# Editing a minibinder against a Paenibacillus DUF6385 protein

A loop proline, with its rigid, nonpolar ring, is the landmark of this site on the target, a DUF6385 domain-containing protein from Paenibacillus. All structures and binding effects here are computed predictions, not experimental findings.

Target sequence: MSERRKQCSKGKEESLPPRCGRNGSTKKRKRQPSCIKPQPAAHKGVFSERKFLNIVTTDEFIALPSQDASTKSVYSYAIVNDGEEPAVVKLEIGPNGIDYATDMEGVVENESMGIVVPSRFLRYTRVAVKSGRPGKPTVLCIYFQAQNMK

Starting binder, 94 residues: GEIESIAKHAMIAMINQKPGGRLKRMLREAYDLGAEPGPDFEEIKRLLQRIYRETERLRKNPKNSEDLDFSLYVVRNLTKIMLKLAEKEIAASN

In silico complex, binder last:
Amino acid sequence: MSERRKQCSKGKEESLPPRCGRNGSTKKRKRQPSCIKPQPAAHKGVFSERKFLNIVTTDEFIALPSQDASTKSVYSYAIVNDGEEPAVVKLEIGPNGIDYATDMEGVVENESMGIVVPSRFLRYTRVAVKSGRPGKPTVLCIYFQAQNMK
Amino acid sequence: GEIESIAKHAMIAMINQKPGGRLKRMLREAYDLGAEPGPDFEEIKRLLQRIYRETERLRKNPKNSEDLDFSLYVVRNLTKIMLKLAEKEIAASN
């Protein structure tokens, strides 16, 4: 498993190529995430992030834990598909953390990234994922990134 | 084959989990058996049934972290897919 591994953490010849947030290892990364990029001077205490690494899909939607967006001014999900199969992703929003409606649904192709932002505001938001083709799982790394309001 | 690929994904689902060493070894065994030329699907089916039981045993622990419970749920679902595939192959050879 050589070259194709490190999207979220690569495949060489063997079994397990985990990769998200990956700084596992070794080589030139195909998407070159540099953990060391200089940042402009940050806003005080406003950035927040939740990572869901190495999420494997099944044929049924599985929802990730939700986020309370009531304190966020801006937020997005990034869904990195590190595997060789497509994934179906839906963004759900809800008012109470129990009831959810689908805000959007889309496909993240193999070895690519999808970005989703809710088109409508409700207090709670979550992502649910499944395999794009029956019996053909893939591996996702999912990032919720937000700026908090004061 | 398909079972080999799905077993590999089940191993990935467990890769960062500390509990479940026996489950991890059985998943690797399913991966290896699924990779053989001319796999023995009766043997694979028996192993997958053991994997399903071990997965369910681990899921019963009330002290499991949320991450472990999520991983075990994924493994359970992937094991059901592999069982269906093994049963299909057994039926096709009868």

The binder's helix 1 lies against that proline, P137, and target V56, while helix 4 covers target T58, D59, I62 and P65. Every edit is on the binder, and each mutant is built from and compared with the best design so far, called the reference.

## I6T

Binder I6, in helix 1, rests on target P137. Which is predicted to bind more tightly, I6T or the reference? The reference, by far.

T6 makes no lasting contact, and the binder shifts. Binder H9 loses target T138 and its hydrogen bond to the P137 backbone, while binder I81 leaves target D59. Threonine may be too small and polar to seat this helix.

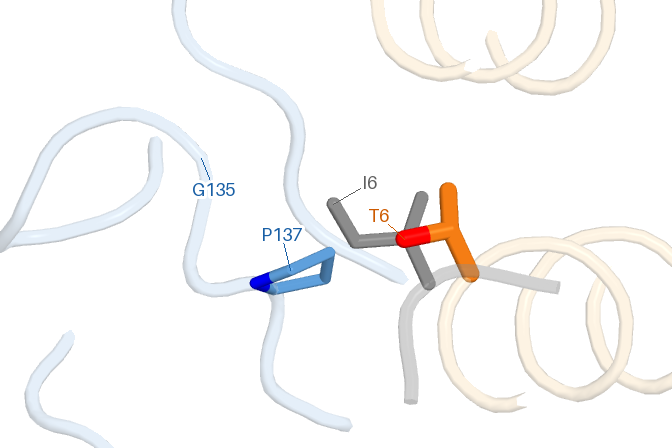
I6T beside target G135 and P137, with the old side chain gray, the new one orange and target residues blue. Each close-up shows one of several predicted models, with close polar atoms joined by dashes; a bond that most other predictions lack is treated as absent in the text.

## E2Q

Binder loop residue E2 grazes target K136. Does E2Q favor or disfavor predicted binding? It strongly disfavors it.

The mutant cannot be placed reliably on the target. Glutamine removes a negative charge, but such a faint contact does not explain the loss.

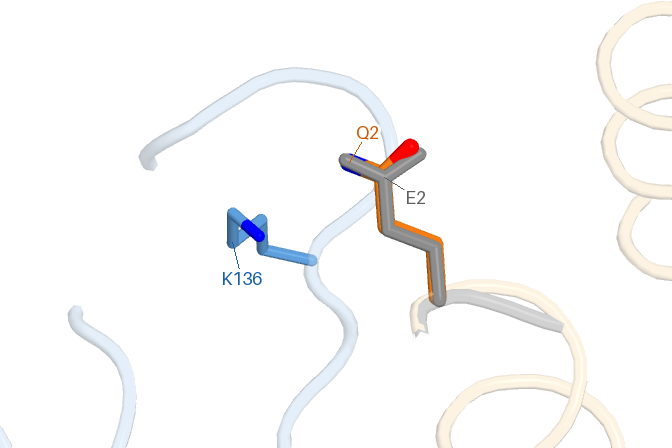
E2Q overlaid on the reference pose, near target K136.

## E66K

Binder E66, in helix 4, lies against target P65. Before E66K goes on an order sheet, is it expected to hurt binding? No, it helps greatly, and this mutant becomes the reference.

K66 still touches target P65. Elsewhere, binder I15 gains target N54, binder F70 gains target A63, and binder N77 hydrogen-bonds to target T58. The charge reversal may let both helices settle more closely.

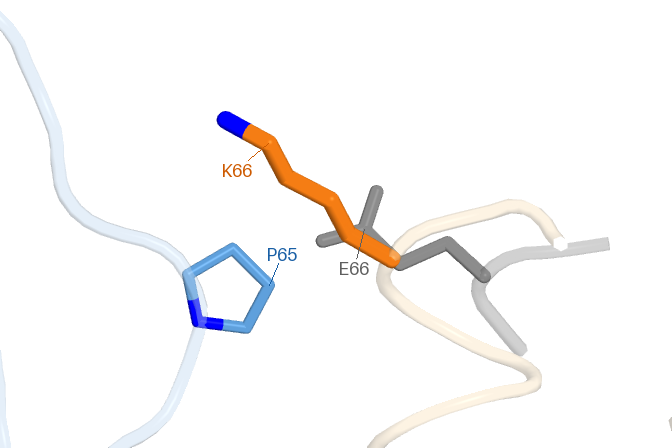
E66K beside target P65.

## N16E+F70T+N77L

Binder loop residue N16 touches target K10. In helix 4, F70 meets target I55, I62, A63 and L64, and binder N77 hydrogen-bonds to target T58. Does this mutant retain less predicted affinity than the reference? Yes, much less.

No dependable pose emerges. Threonine offers less nonpolar surface than phenylalanine, and leucine's side chain cannot hydrogen-bond, but the edits' effects cannot be separated.

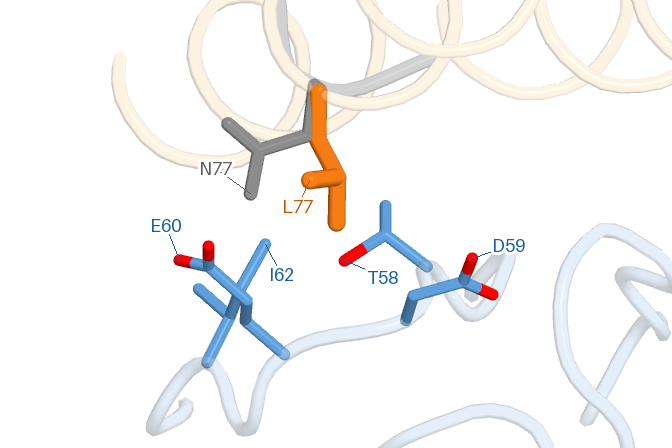
N77L overlaid on the reference pose, near target T58, D59, E60 and I62.

## Q17F+F70W+I81L

Binder loop residue Q17 has no regular partner, F70 covers the patch around target I62, and I81 in helix 4 touches target D59. What is this mutant's predicted effect on binding? Negative.

F17 finds no partner either. W70 keeps the patch, adding target V129 and a hydrogen bond to the target A63 backbone. L81 moves to target G135, and binder N77 loses its bond to target T58. That loss may outweigh the gains, though no single edit can be blamed.

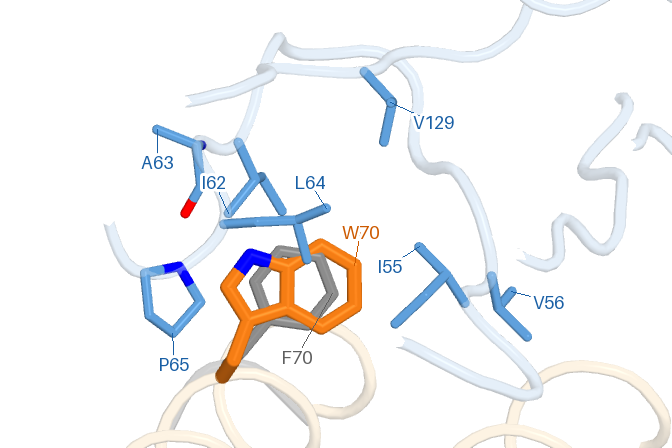
F70W among target I55, I62, A63, L64 and V129.

## F70M

Binder F70 sits against target I55, I62, A63 and L64. Between F70M and the reference, which is modelled to bind more tightly? The reference, by a wide margin.

The mutant's placement is uncertain. Methionine is nonpolar too, so the patch probably depends on phenylalanine's shape as well.

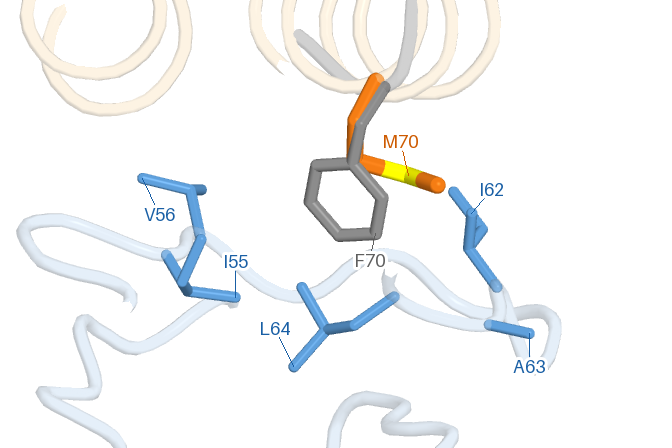
F70M overlaid on the reference pose, near target I55, I62, A63 and L64.

## I6Y

Binder I6 leans on target P137. Is I6Y predicted to favor or disfavor binding? It disfavors it heavily.

Y6 touches target P137 and G135, hydrogen-bonding to the latter's backbone. However, binder H9 and N77 lose their hydrogen bonds, and binder L78 leaves target P137. The bulky ring may push neighboring contacts apart.

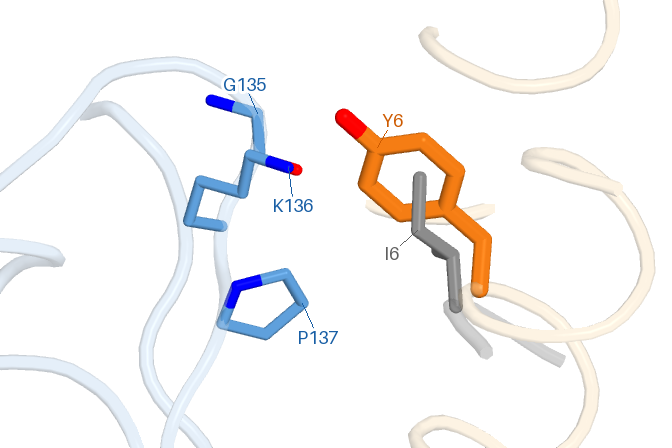
I6Y beside target G135, K136 and P137.

## I12T

Binder I12, in helix 1, contacts target N54, V56 and V139. Should anyone ordering I12T expect it to hurt? Yes, predicted binding suffers badly.

No reliable complex results. Threonine puts a hydroxyl where the target's valines probably prefer hydrocarbon.

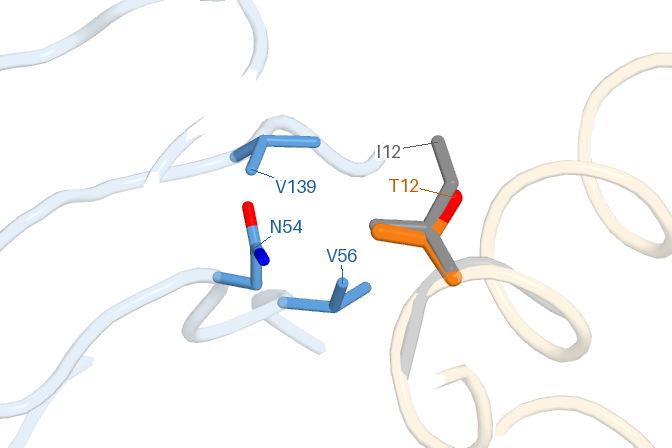
I12T overlaid on the reference pose, near target N54, V56 and V139.

## D67N

Binder D67, in helix 4, forms salt bridges with target K10 and R50. Does D67N keep less computed affinity than the reference? Yes, far less.

N67 holds no steady contact, the pose moves, and binder I15 loses target N54. Asparagine is close to aspartate in size, so the missing charge is the likely cause.

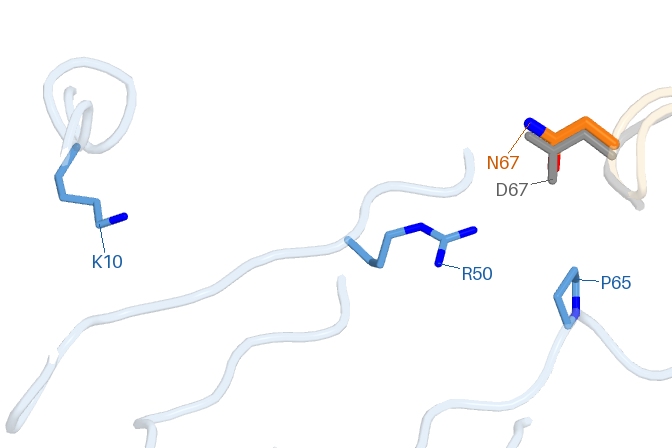
D67N with target K10, R50 and P65.

## E2D+A13I+F70Y

Binder E2 now forms a salt bridge with target K136, A13 in helix 1 touches target V56, and binder F70 covers the nonpolar patch. What is the predicted effect of these edits on binding? Strongly negative.

The binder has no trustworthy placement. Isoleucine could crowd target V56, or tyrosine's hydroxyl could suit the patch poorly, but none of the edits is tested alone.

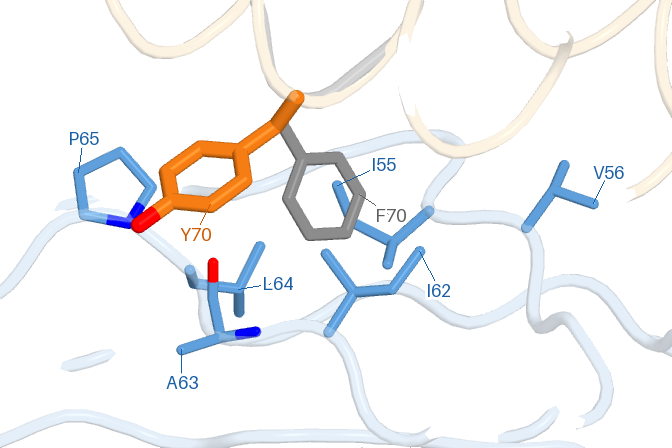
F70Y overlaid on the reference pose, near target I55, I62, A63 and L64.

## E2N+I6F+I81T

Binder E2, I6 and I81 meet target K136, P137 and D59, respectively. Which is expected to bind more tightly, this mutant or the reference? The reference.

N2 and T81 lack stable contacts, while F6 touches target G135 and P137. Binder H9 loses its hydrogen bond and target T138, and binder L78 loses target P137. The resemblance to I6Y suggests crowding by the ring, though the other edits may contribute.

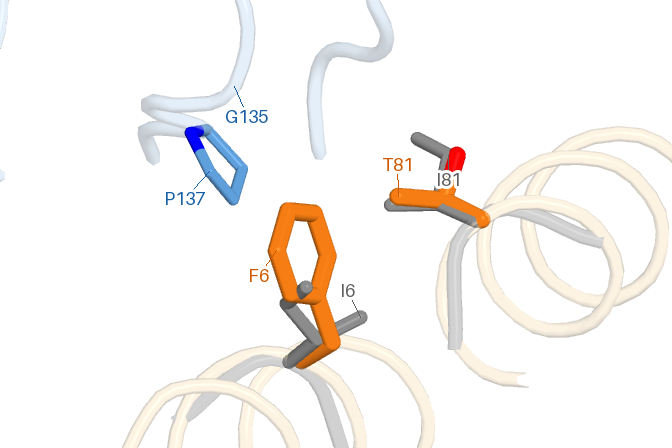
I6F and I81T near target G135 and P137, with the old binder overlaid on the new pose.

## I6M

Binder I6 lies on target P137. Does I6M favor or disfavor modelled binding? Neither appreciably, so the reference stays.

M6 touches target G135 instead, and binder H9 keeps its hydrogen bond. A flexible nonpolar chain seems to preserve the helix's seating where threonine and the rings do not.

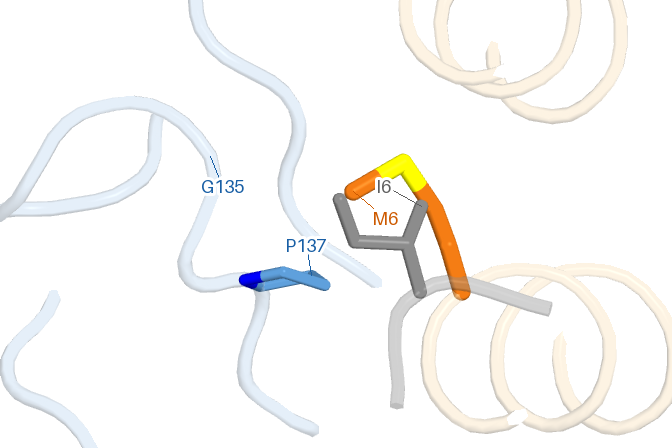
I6M beside target G135 and P137.

## E2N+Y73R+I81E

Binder E2 pairs with target K136, Y73 in helix 4 rests on target I62, and binder I81 touches target D59. Before this mutant is ordered, is it predicted to hurt binding? No, it helps, and all three edits join E66K in the reference.

N2 gives up the salt bridge, and R73 keeps target I62. E81 hydrogen-bonds to the backbone of target D59, despite lying near its like charge. That bond may outweigh the repulsion, but the gain belongs to the edits together.

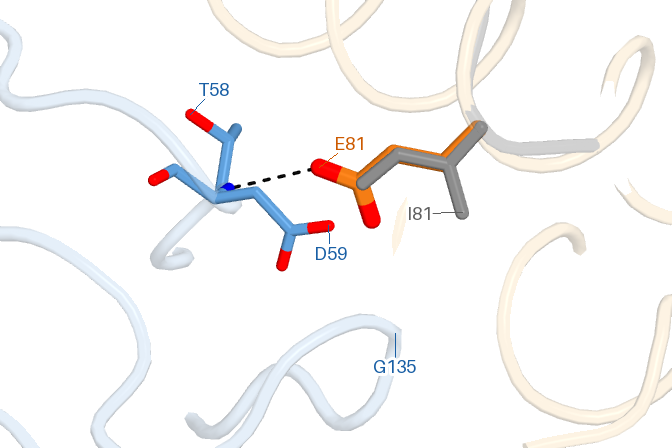
I81E near target T58, D59 and G135, with the old binder overlaid on the new pose.

## V74S

Binder V74, in helix 4, contacts target V56 and T58. Does V74S retain less predicted affinity than the reference? No, about the same, and valine stays.

S74 only brushes target V56, T58 and I62, suggesting that close packing here contributes little.

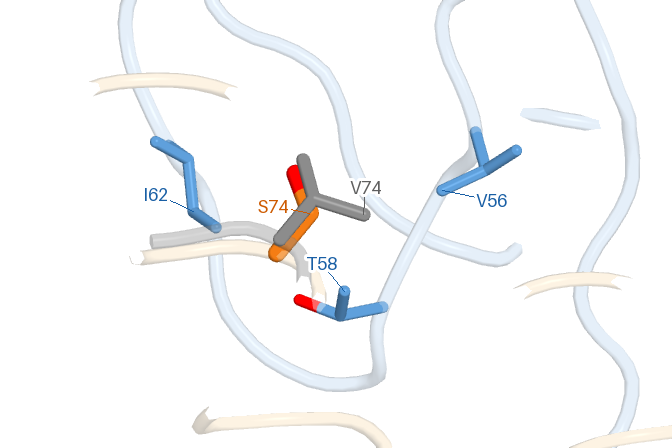
V74S with target V56, T58 and I62.

## I12K+N77Y+E81L

Binder I12 meets target N54, V56 and V139, while binder N77 and E81 hydrogen-bond to target T58 and D59, respectively. In brief, what is this mutant's computed effect on binding? Very negative.

No convincing pose is found. The edits put a charge beside the target's valines and replace hydrogen-bonding residues, and any of them could be responsible.

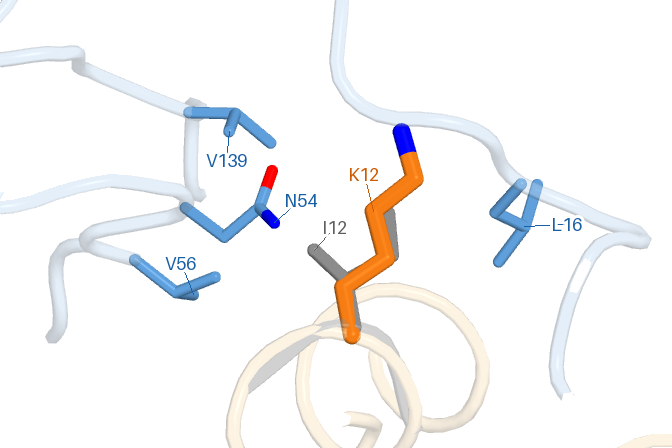
I12K overlaid on the reference pose, near target N54, V56 and V139.

## What this target wants from a binder

The best design is E2N+E66K+Y73R+I81E, predicted to bind far better than the start, with a confidently modelled interface.

Final sequence: GNIESIAKHAMIAMINQKPGGRLKRMLREAYDLGAEPGPDFEEIKRLLQRIYRETERLRKNPKNSKDLDFSLRVVRNLTKEMLKLAEKEIAASN

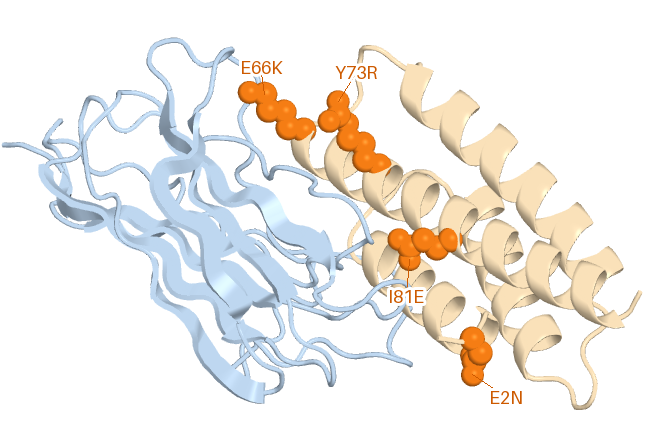
The final complex, with the target pale blue, the binder pale orange and side chains that differ from the start as orange spheres.

The predictions favor a closely fitted nonpolar core: binder F70 on the patch around target I62, binder I12 against target V56 and V139, and isoleucine or methionine at binder position 6.

Around that core, they favor a negative charge at binder position 67, facing target R50, and lysine over glutamate at 66. The best design also has hydrogen bonds from binder H9 to the target P137 backbone, from binder N77 to target T58, and from binder E81 to the target D59 backbone. Binder N2, R73 and E81 are supported only as a set, while position 74 tolerates serine.

On the binder, the predictions argue against threonine at 6 or 12, aromatic rings at 6, neutralizing D67 and replacing F70. E2Q also fares poorly, for no clear reason. Judge any new contact by what happens to its neighbors, since a mutant can gain a hydrogen bond and still lose predicted affinity.